# Fitting a helical minibinder to Ribonuclease 3

The site on this Bacteroidota Ribonuclease 3 mixes helices with loops, and oily side chains with charged ones and exposed backbone. Any binder that covers it must displace water and offer something in return, through side chains of suitable size, shape and polarity.

Here a 68-residue minibinder is varied one replacement at a time, and each variant is ranked against the best design so far. Every structure and effect described is predicted, with no binding measurements behind it.

The target sequence: MGFYPDRIDLYQEALTHRSSSIRSNSGKWVNNERLEFLGDAILDAIVADILYKKFENKKEGFLTSTRSRIVQRETLNKIAIEIGIDKIITSSTRNLAHNTNIYGDALEALIGAIYLDQGYRVAKSFVFETLIKQHINIDTVLKSEVDFKSRLIEWGQKYKIDVGFEVTDSSYDEQNNPIFESRVIVGGMDLGSGKGYSKKESHQKAAKKAIKKLRNDNELLEKLFEKGNSESSETSGQEEENVQIEI

The starting binder: SEEAEDAAELARAQKQLGLLAYLREKEDNGQELSVGQKVFRPIARAMLKDYRKRMKRKKKKRAKRRQQ

This is the structural model for those sequences.
Amino acid sequence: MGFYPDRIDLYQEALTHRSSSIRSNSGKWVNNERLEFLGDAILDAIVADILYKKFENKKEGFLTSTRSRIVQRETLNKIAIEIGIDKIITSSTRNLAHNTNIYGDALEALIGAIYLDQGYRVAKSFVFETLIKQHINIDTVLKSEVDFKSRLIEWGQKYKIDVGFEVTDSSYDEQNNPIFESRVIVGGMDLGSGKGYSKKESHQKAAKKAIKKLRNDNELLEKLFEKGNSESSETSGQEEENVQIEI
Amino acid sequence: SEEAEDAAELARAQKQLGLLAYLREKEDNGQELSVGQKVFRPIARAMLKDYRKRMKRKKKKRAKRRQQ
Repeated sequence: MGFYPDRIDLYQEALTHRSSSIRSNSGKWVNNERLEFLGDAILDAIVADILYKKFENKKEGFLTSTRSRIVQRETLNKIAIEIGIDKIITSSTRNLAHNTNIYGDALEALIGAIYLDQGYRVAKSFVFETLIKQHINIDTVLKSEVDFKSRLIEWGQKYKIDVGFEVTDSSYDEQNNPIFESRVIVGGMDLGSGKGYSKKESHQKAAKKAIKKLRNDNELLEKLFEKGNSESSETSGQEEENVQIEI
Repeated sequence: SEEAEDAAELARAQKQLGLLAYLREKEDNGQELSVGQKVFRPIARAMLKDYRKRMKRKKKKRAKRRQQ
């Protein structure tokens, strides 16, 4: 539910943006950057811990993608503002709209402070109650993460439009992690590409882009149905009236 | 300076008071606090309580110095 803080200096530090840094008696700058560094790692560990235990039947790719969505900068900023960090953070800049990361950084710093003050278990409870349970609908995240490739394939099967995926590139990022790029071909047309740290993730991102195009471009849908109809069917156009709505 | 540090501490305390007043008003109007607000509120309360304790001790210590 909640906890009662013991080391108040940690929370004041977490809520002090670098623009309002003060010099300590030891000559060190005091602001939230060191706590943010710690909190970032602790947050990742906590989210991985919760996802691992909650989704015993899901593979690593799902867990990695779900963690990334939960800890997105935009999500952290939104939750920070919602709980009131924006109202009590100490900052000297008037251009807060210019720097959208201030609030999320302070939330990470707050997680670091809770971890140091109260330990891992309390930090985990805070993250679960604040970021996972109430502000991120787990079912919605699961639905959005898992369904794009399957939804596009099922849509194609329903309307007899061929859907295929192709890995087009593999490379490495600056930290030597593999990166895959894939494209999706829908009815012979290249409708999207995406990158990911697995082939599966790259397929999902490509499918997401293709679905977005199909939803927003009626002329594209007409071309796809003309091509399919000319090859296979003499039958009615009733199927065409509802295609754009159901993807 | 001592005065500048006191002013900075007061400004932080006033923000904490503002947040707590805002949350109280929501409850008084029948609005439910989010779970995050419920968890964050004790932190703001503790920081304000600590501020008051530190200011009381500073006033007492400064009064002693003036008597000497």

## Round 1: F40D

Phe40, in the binder's second helix, rests against the target's Ile83, Gly84, Ile85, Ile88 and Leu110. Introducing F40D sharply decreases predicted affinity, and the binder can no longer be placed reliably. Aspartate probably pays heavily for giving up water among nonpolar neighbours that cannot balance its charge. Phe40 stays.

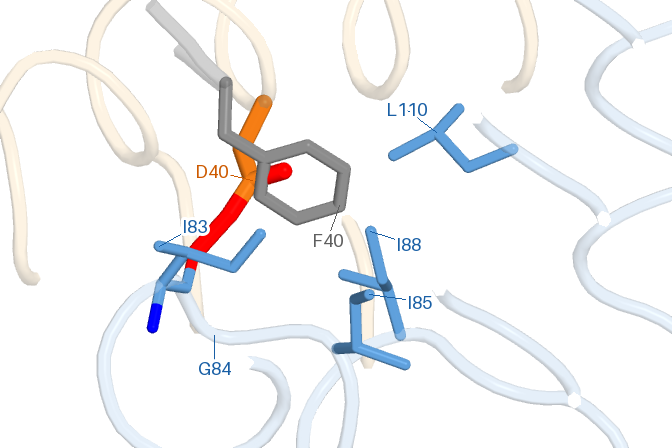
F40D beside target Ile83, Ile85, Ile88 and Leu110, with the old side chain gray, the new one orange and target residues blue. Dashes in these pictures mark polar contacts in a single prediction; the description keeps to bonds found in a majority of the models.

## Round 2: K15R

Lys15, in the binder's first helix, touches target Ile88 and hydrogen-bonds to the backbone of Ile89. K15R leaves modelled binding about as it is. Arginine contacts target Lys87 and Ile88 and hydrogen-bonds to Thr90 instead, apparently an even trade between long, positive side chains. Lys15 is kept.

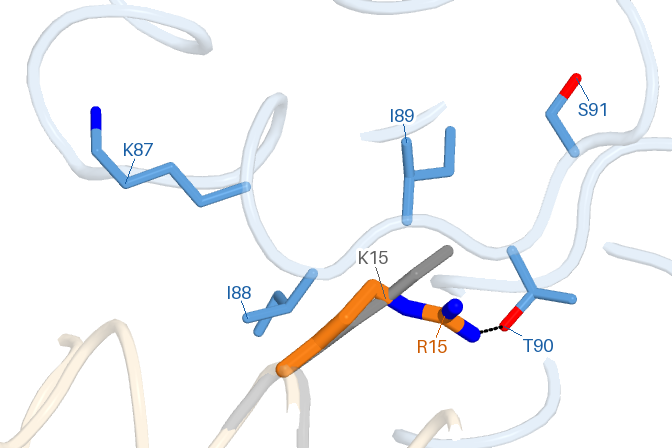
K15R with target Lys87, Ile88, Ile89 and Thr90.

## Round 3: F40E

F40E puts glutamate in place of the binder ring that meets the target patch around Ile83, Ile85 and Ile88. The predicted consequence for complex formation is a large loss, with no dependable bound arrangement. Glutamate reaches farther than aspartate, but likely faces the same cost of burying a charge.

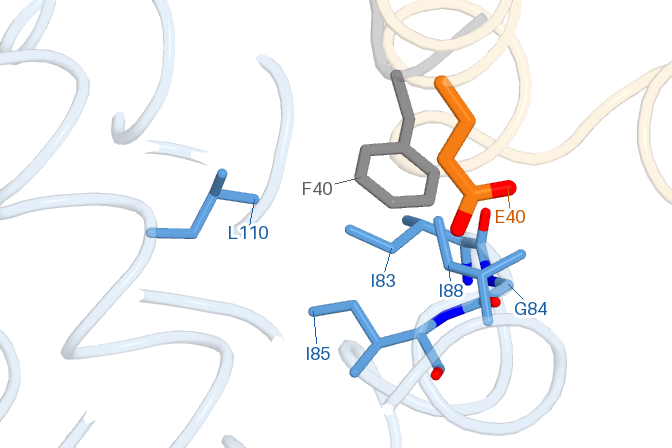
F40E laid onto the earlier design's pose, near target Ile83, Ile85, Ile88 and Leu110.

## Round 4: A46F

Ala46, in the binder's second helix, sets its methyl group against target Pro5. Relative to the best design so far, A46F makes a far poorer predicted binder. Its placement is too uncertain to read contacts from, but the helix may pass too close to the target to admit a ring.

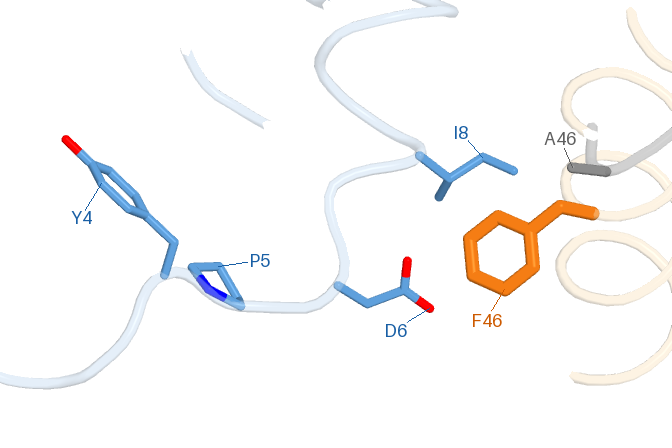
A46F beside target Tyr4, Pro5, Asp6 and Ile8.

## Round 5: A46G

A46G removes that same binder methyl group from beside target Pro5. The replacement leaves predicted affinity essentially unchanged. Glycine only grazes target Ile8, which suggests that the methyl contact contributes little and that staying small matters more. Ala46 remains.

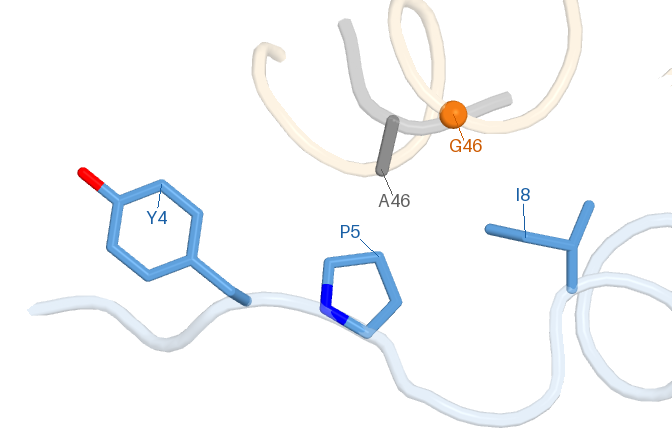
A46G with target Tyr4, Pro5 and Ile8.

## Round 6: F40W

F40W enlarges the binder ring that lies against target Ile83, Gly84, Ile85, Ile88 and Leu110. This weakens computed binding. Tryptophan keeps Ile88 and Leu110 and reaches target Leu15, but loses the stretch from Ile83 to Ile85. Being hydrophobic seems insufficient if the shape fits poorly, and the variant is set aside.

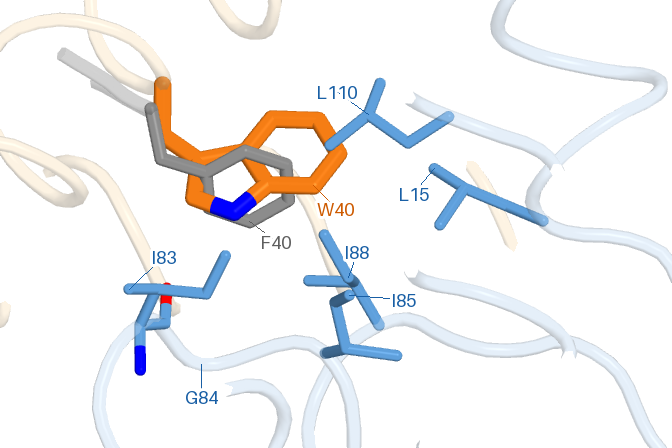
F40W among target Leu15, Ile83, Ile85, Ile88 and Leu110.

## Round 7: M47V

Met47 extends from the binder's second helix to target Ile8, Tyr11, Gln12 and Leu15. For M47V, the expected effect on complex formation is a large loss. No trustworthy bound structure emerges. Valine is short, branched near the backbone and less comfortable in a helix, so it probably cannot cover the surface that flexible methionine spans. Met47 stays.

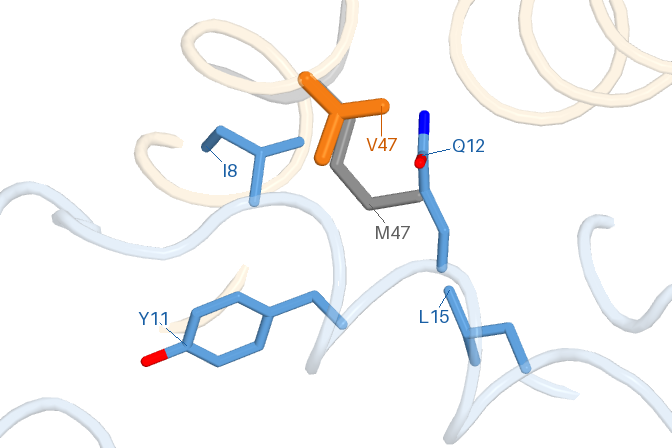
M47V with target Ile8, Tyr11, Gln12 and Leu15.

## Round 8: Y22I

Tyr22, in the binder's first helix, leans on target Lys87. Compared with the best design so far, still the starting sequence, Y22I gives a better predicted binder. Isoleucine touches the same lysine, so the contacts do not explain the gain. A compact aliphatic group may simply sit better along the lysine's hydrocarbon stem. Y22I is carried forward.

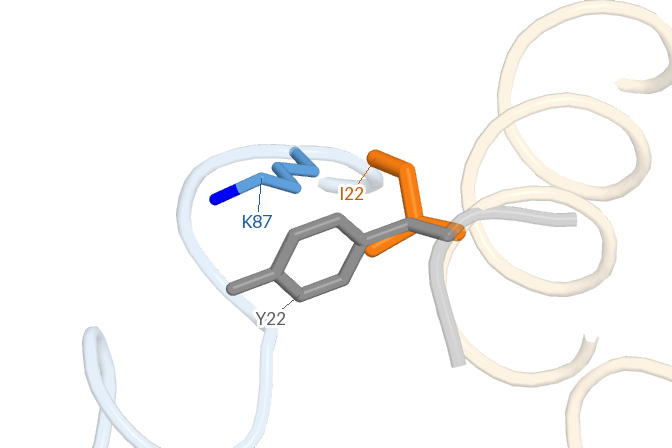
Y22I beside target Lys87.

## Round 9: D50F

Asp50, in the binder's second helix, contacts target Ile8. Introducing D50F greatly decreases predicted affinity and leaves the binding geometry unresolved. Although an oily ring might seem a natural partner for isoleucine, it may be too bulky here, or the lost charge may matter. Asp50 is retained.

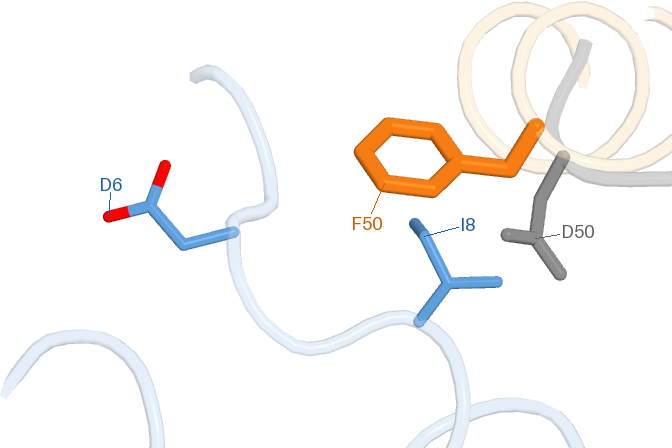
D50F near target Asp6 and Ile8.

## Round 10: S34Y

Ser34 sits in the loop before the binder's second helix, just brushing target Glu82 and Gln134. S34Y weakens modelled binding severely. Tyrosine settles against Glu82, while the binder's Met47 loses contact with target Tyr11 and Leu15. The larger residue plausibly shifts the helix, buying a local contact at the expense of distant ones. Ser34 stays.

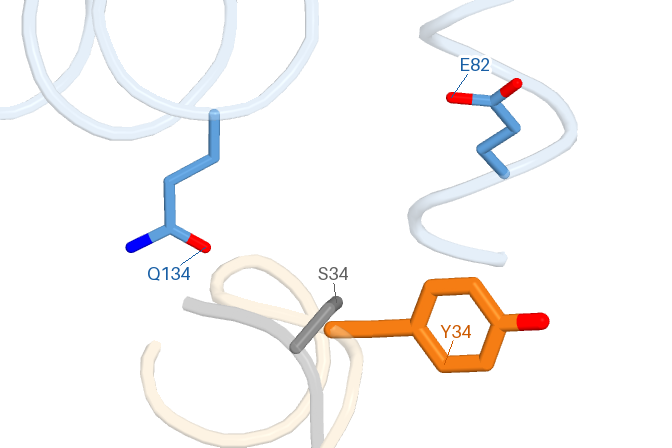
S34Y with target Glu82 and Gln134.

## Round 11: V35L

Val35, early in the binder's second helix, meets target Glu129 and Gln134. The computed result of V35L is a loss in binding. Leucine keeps both neighbours, but the binder's Phe40 parts from target Gly84 and Ile85. The extra length may prop the helix away from that patch, and Val35 is kept.

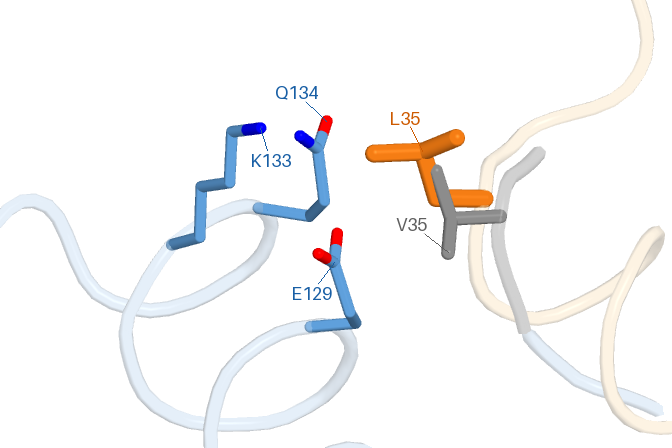
V35L beside target Glu129, Lys133 and Gln134.

## Round 12: F40L

In the best design so far, binder Phe40 contacts target Leu15, Gly84, Ile85, Ile88 and Leu110. Against that design, F40L makes a far better predicted binder.

Leucine nestles against target Ile83, Gly84 and Ile85, the stretch that tryptophan loses. Taken with the acidic replacements, this suggests a patch that prefers a nonpolar side chain of moderate size, with fit counting for more than reach. F40L is carried forward alongside Y22I.

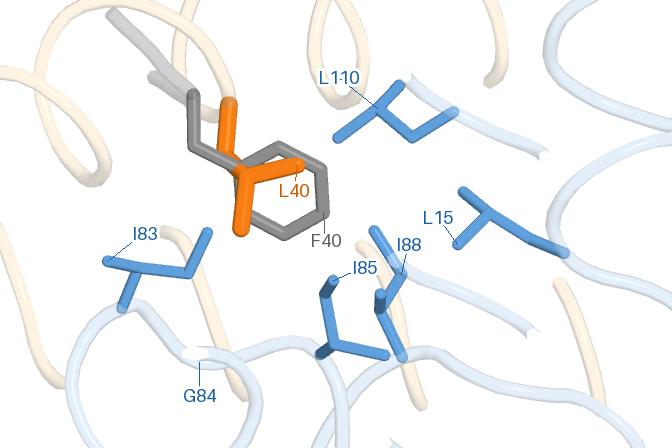
F40L among target Leu15, Ile83, Gly84, Ile85, Ile88 and Leu110.

## Round 13: A46G

With Ile22 and Leu40 in place, the binder's Ala46 touches target Tyr4, Pro5 and Ile8. Introducing A46G in this setting leaves predicted affinity about the same. Glycine again makes only glancing contact with Ile8, supporting the idea that alanine's contacts add little. Ala46 stays.

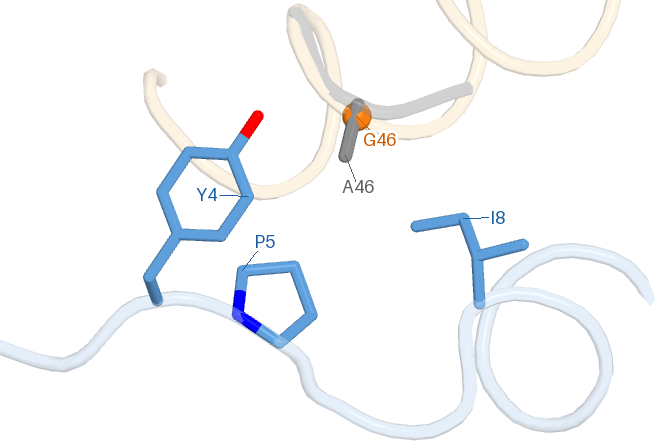
A46G near target Tyr4, Pro5 and Ile8.

## Round 14: P42K

Pro42 lies within the binder's second helix, in faint contact with target Phe3, Tyr4 and Pro5. P42K strengthens modelled binding.

Lysine lies along Phe3 and Pro5 and hydrogen-bonds to the Phe3 backbone. Nearby, binder Ile43 trades target Pro5 for Phe3, and binder Ala46 loses target Ile8. Lysine probably suits this loop because it offers both a hydrocarbon stem and a hydrogen-bond donor. Removing proline may also steady the helix, an effect this round cannot separate out. P42K is carried forward.

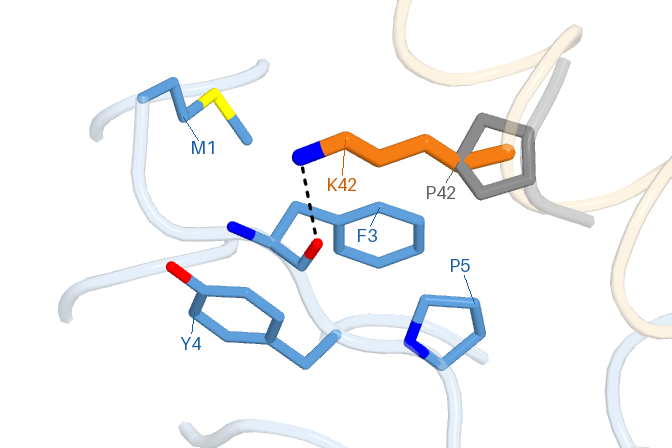
P42K with target Met1, Phe3, Tyr4 and Pro5.

## Round 15: V39I

Val39, in the binder's second helix, touches target Phe3 and Phe126. V39I makes no appreciable difference to predicted complex formation. Isoleucine keeps both rings and adds target Met1, while binder Lys42 loses target Pro5, so the changes may cancel. Val39 is retained.

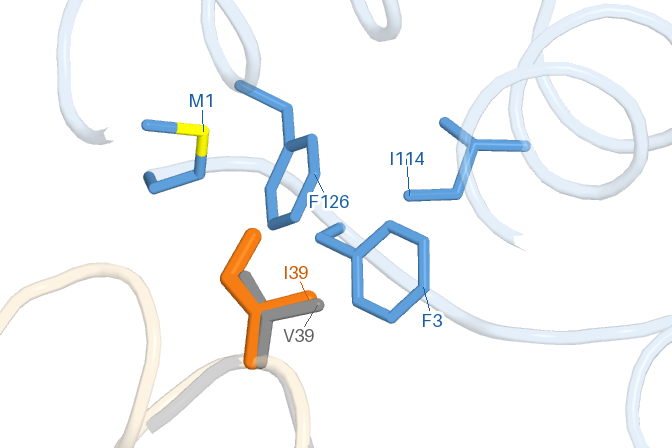
V39I among target Met1, Phe3, Ile114 and Phe126.

## The design with Y22I, F40L and P42K

The best design overall combines Y22I, F40L and P42K. It ranks far above the start in predicted binding, and its interface is modelled with confidence.

Its sequence: SEEAEDAAELARAQKQLGLLAILREKEDNGQELSVGQKVLRKIARAMLKDYRKRMKRKKKKRAKRRQQ

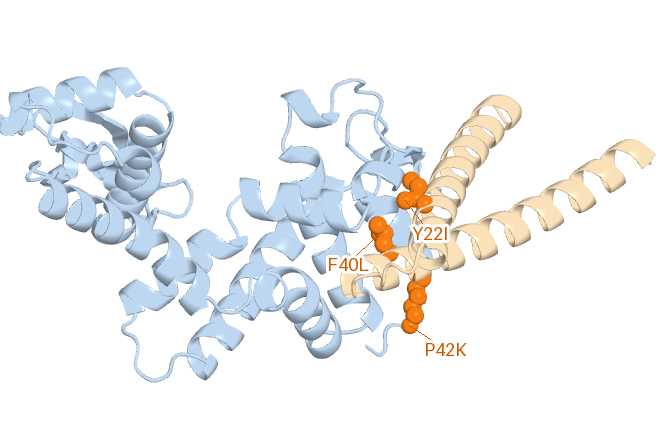
The whole final complex, with the target pale blue, the binder pale orange and the side chains changed by Y22I, F40L and P42K as orange spheres.

## What this target wants from a binder

The predictions favor a largely nonpolar face on the binder's second helix. Position 40 does best with leucine, which in the final complex meets target Ile83, Gly84, Ile85 and Ile88. Position 47 favors long, flexible methionine over valine against target Ile8, Tyr11 and Leu15. Position 46 should stay small, while position 39 accepts valine or isoleucine beside target Phe3 and Phe126.

Around that core, the favored design hydrogen-bonds to the target's backbone: binder Lys42 to Phe3, binder Lys15 to Ile89, and the untested binder Gln37 to Glu82. On the first helix, arginine serves about as well as lysine at position 15, and isoleucine is preferred to tyrosine at position 22.

The predictions disfavor an acid or tryptophan at binder position 40, leucine at 35, and the aromatic rings tried at 34, 46 and 50. Added bulk can apparently unseat contacts elsewhere along the helix, so each side chain is best sized to the space the target offers.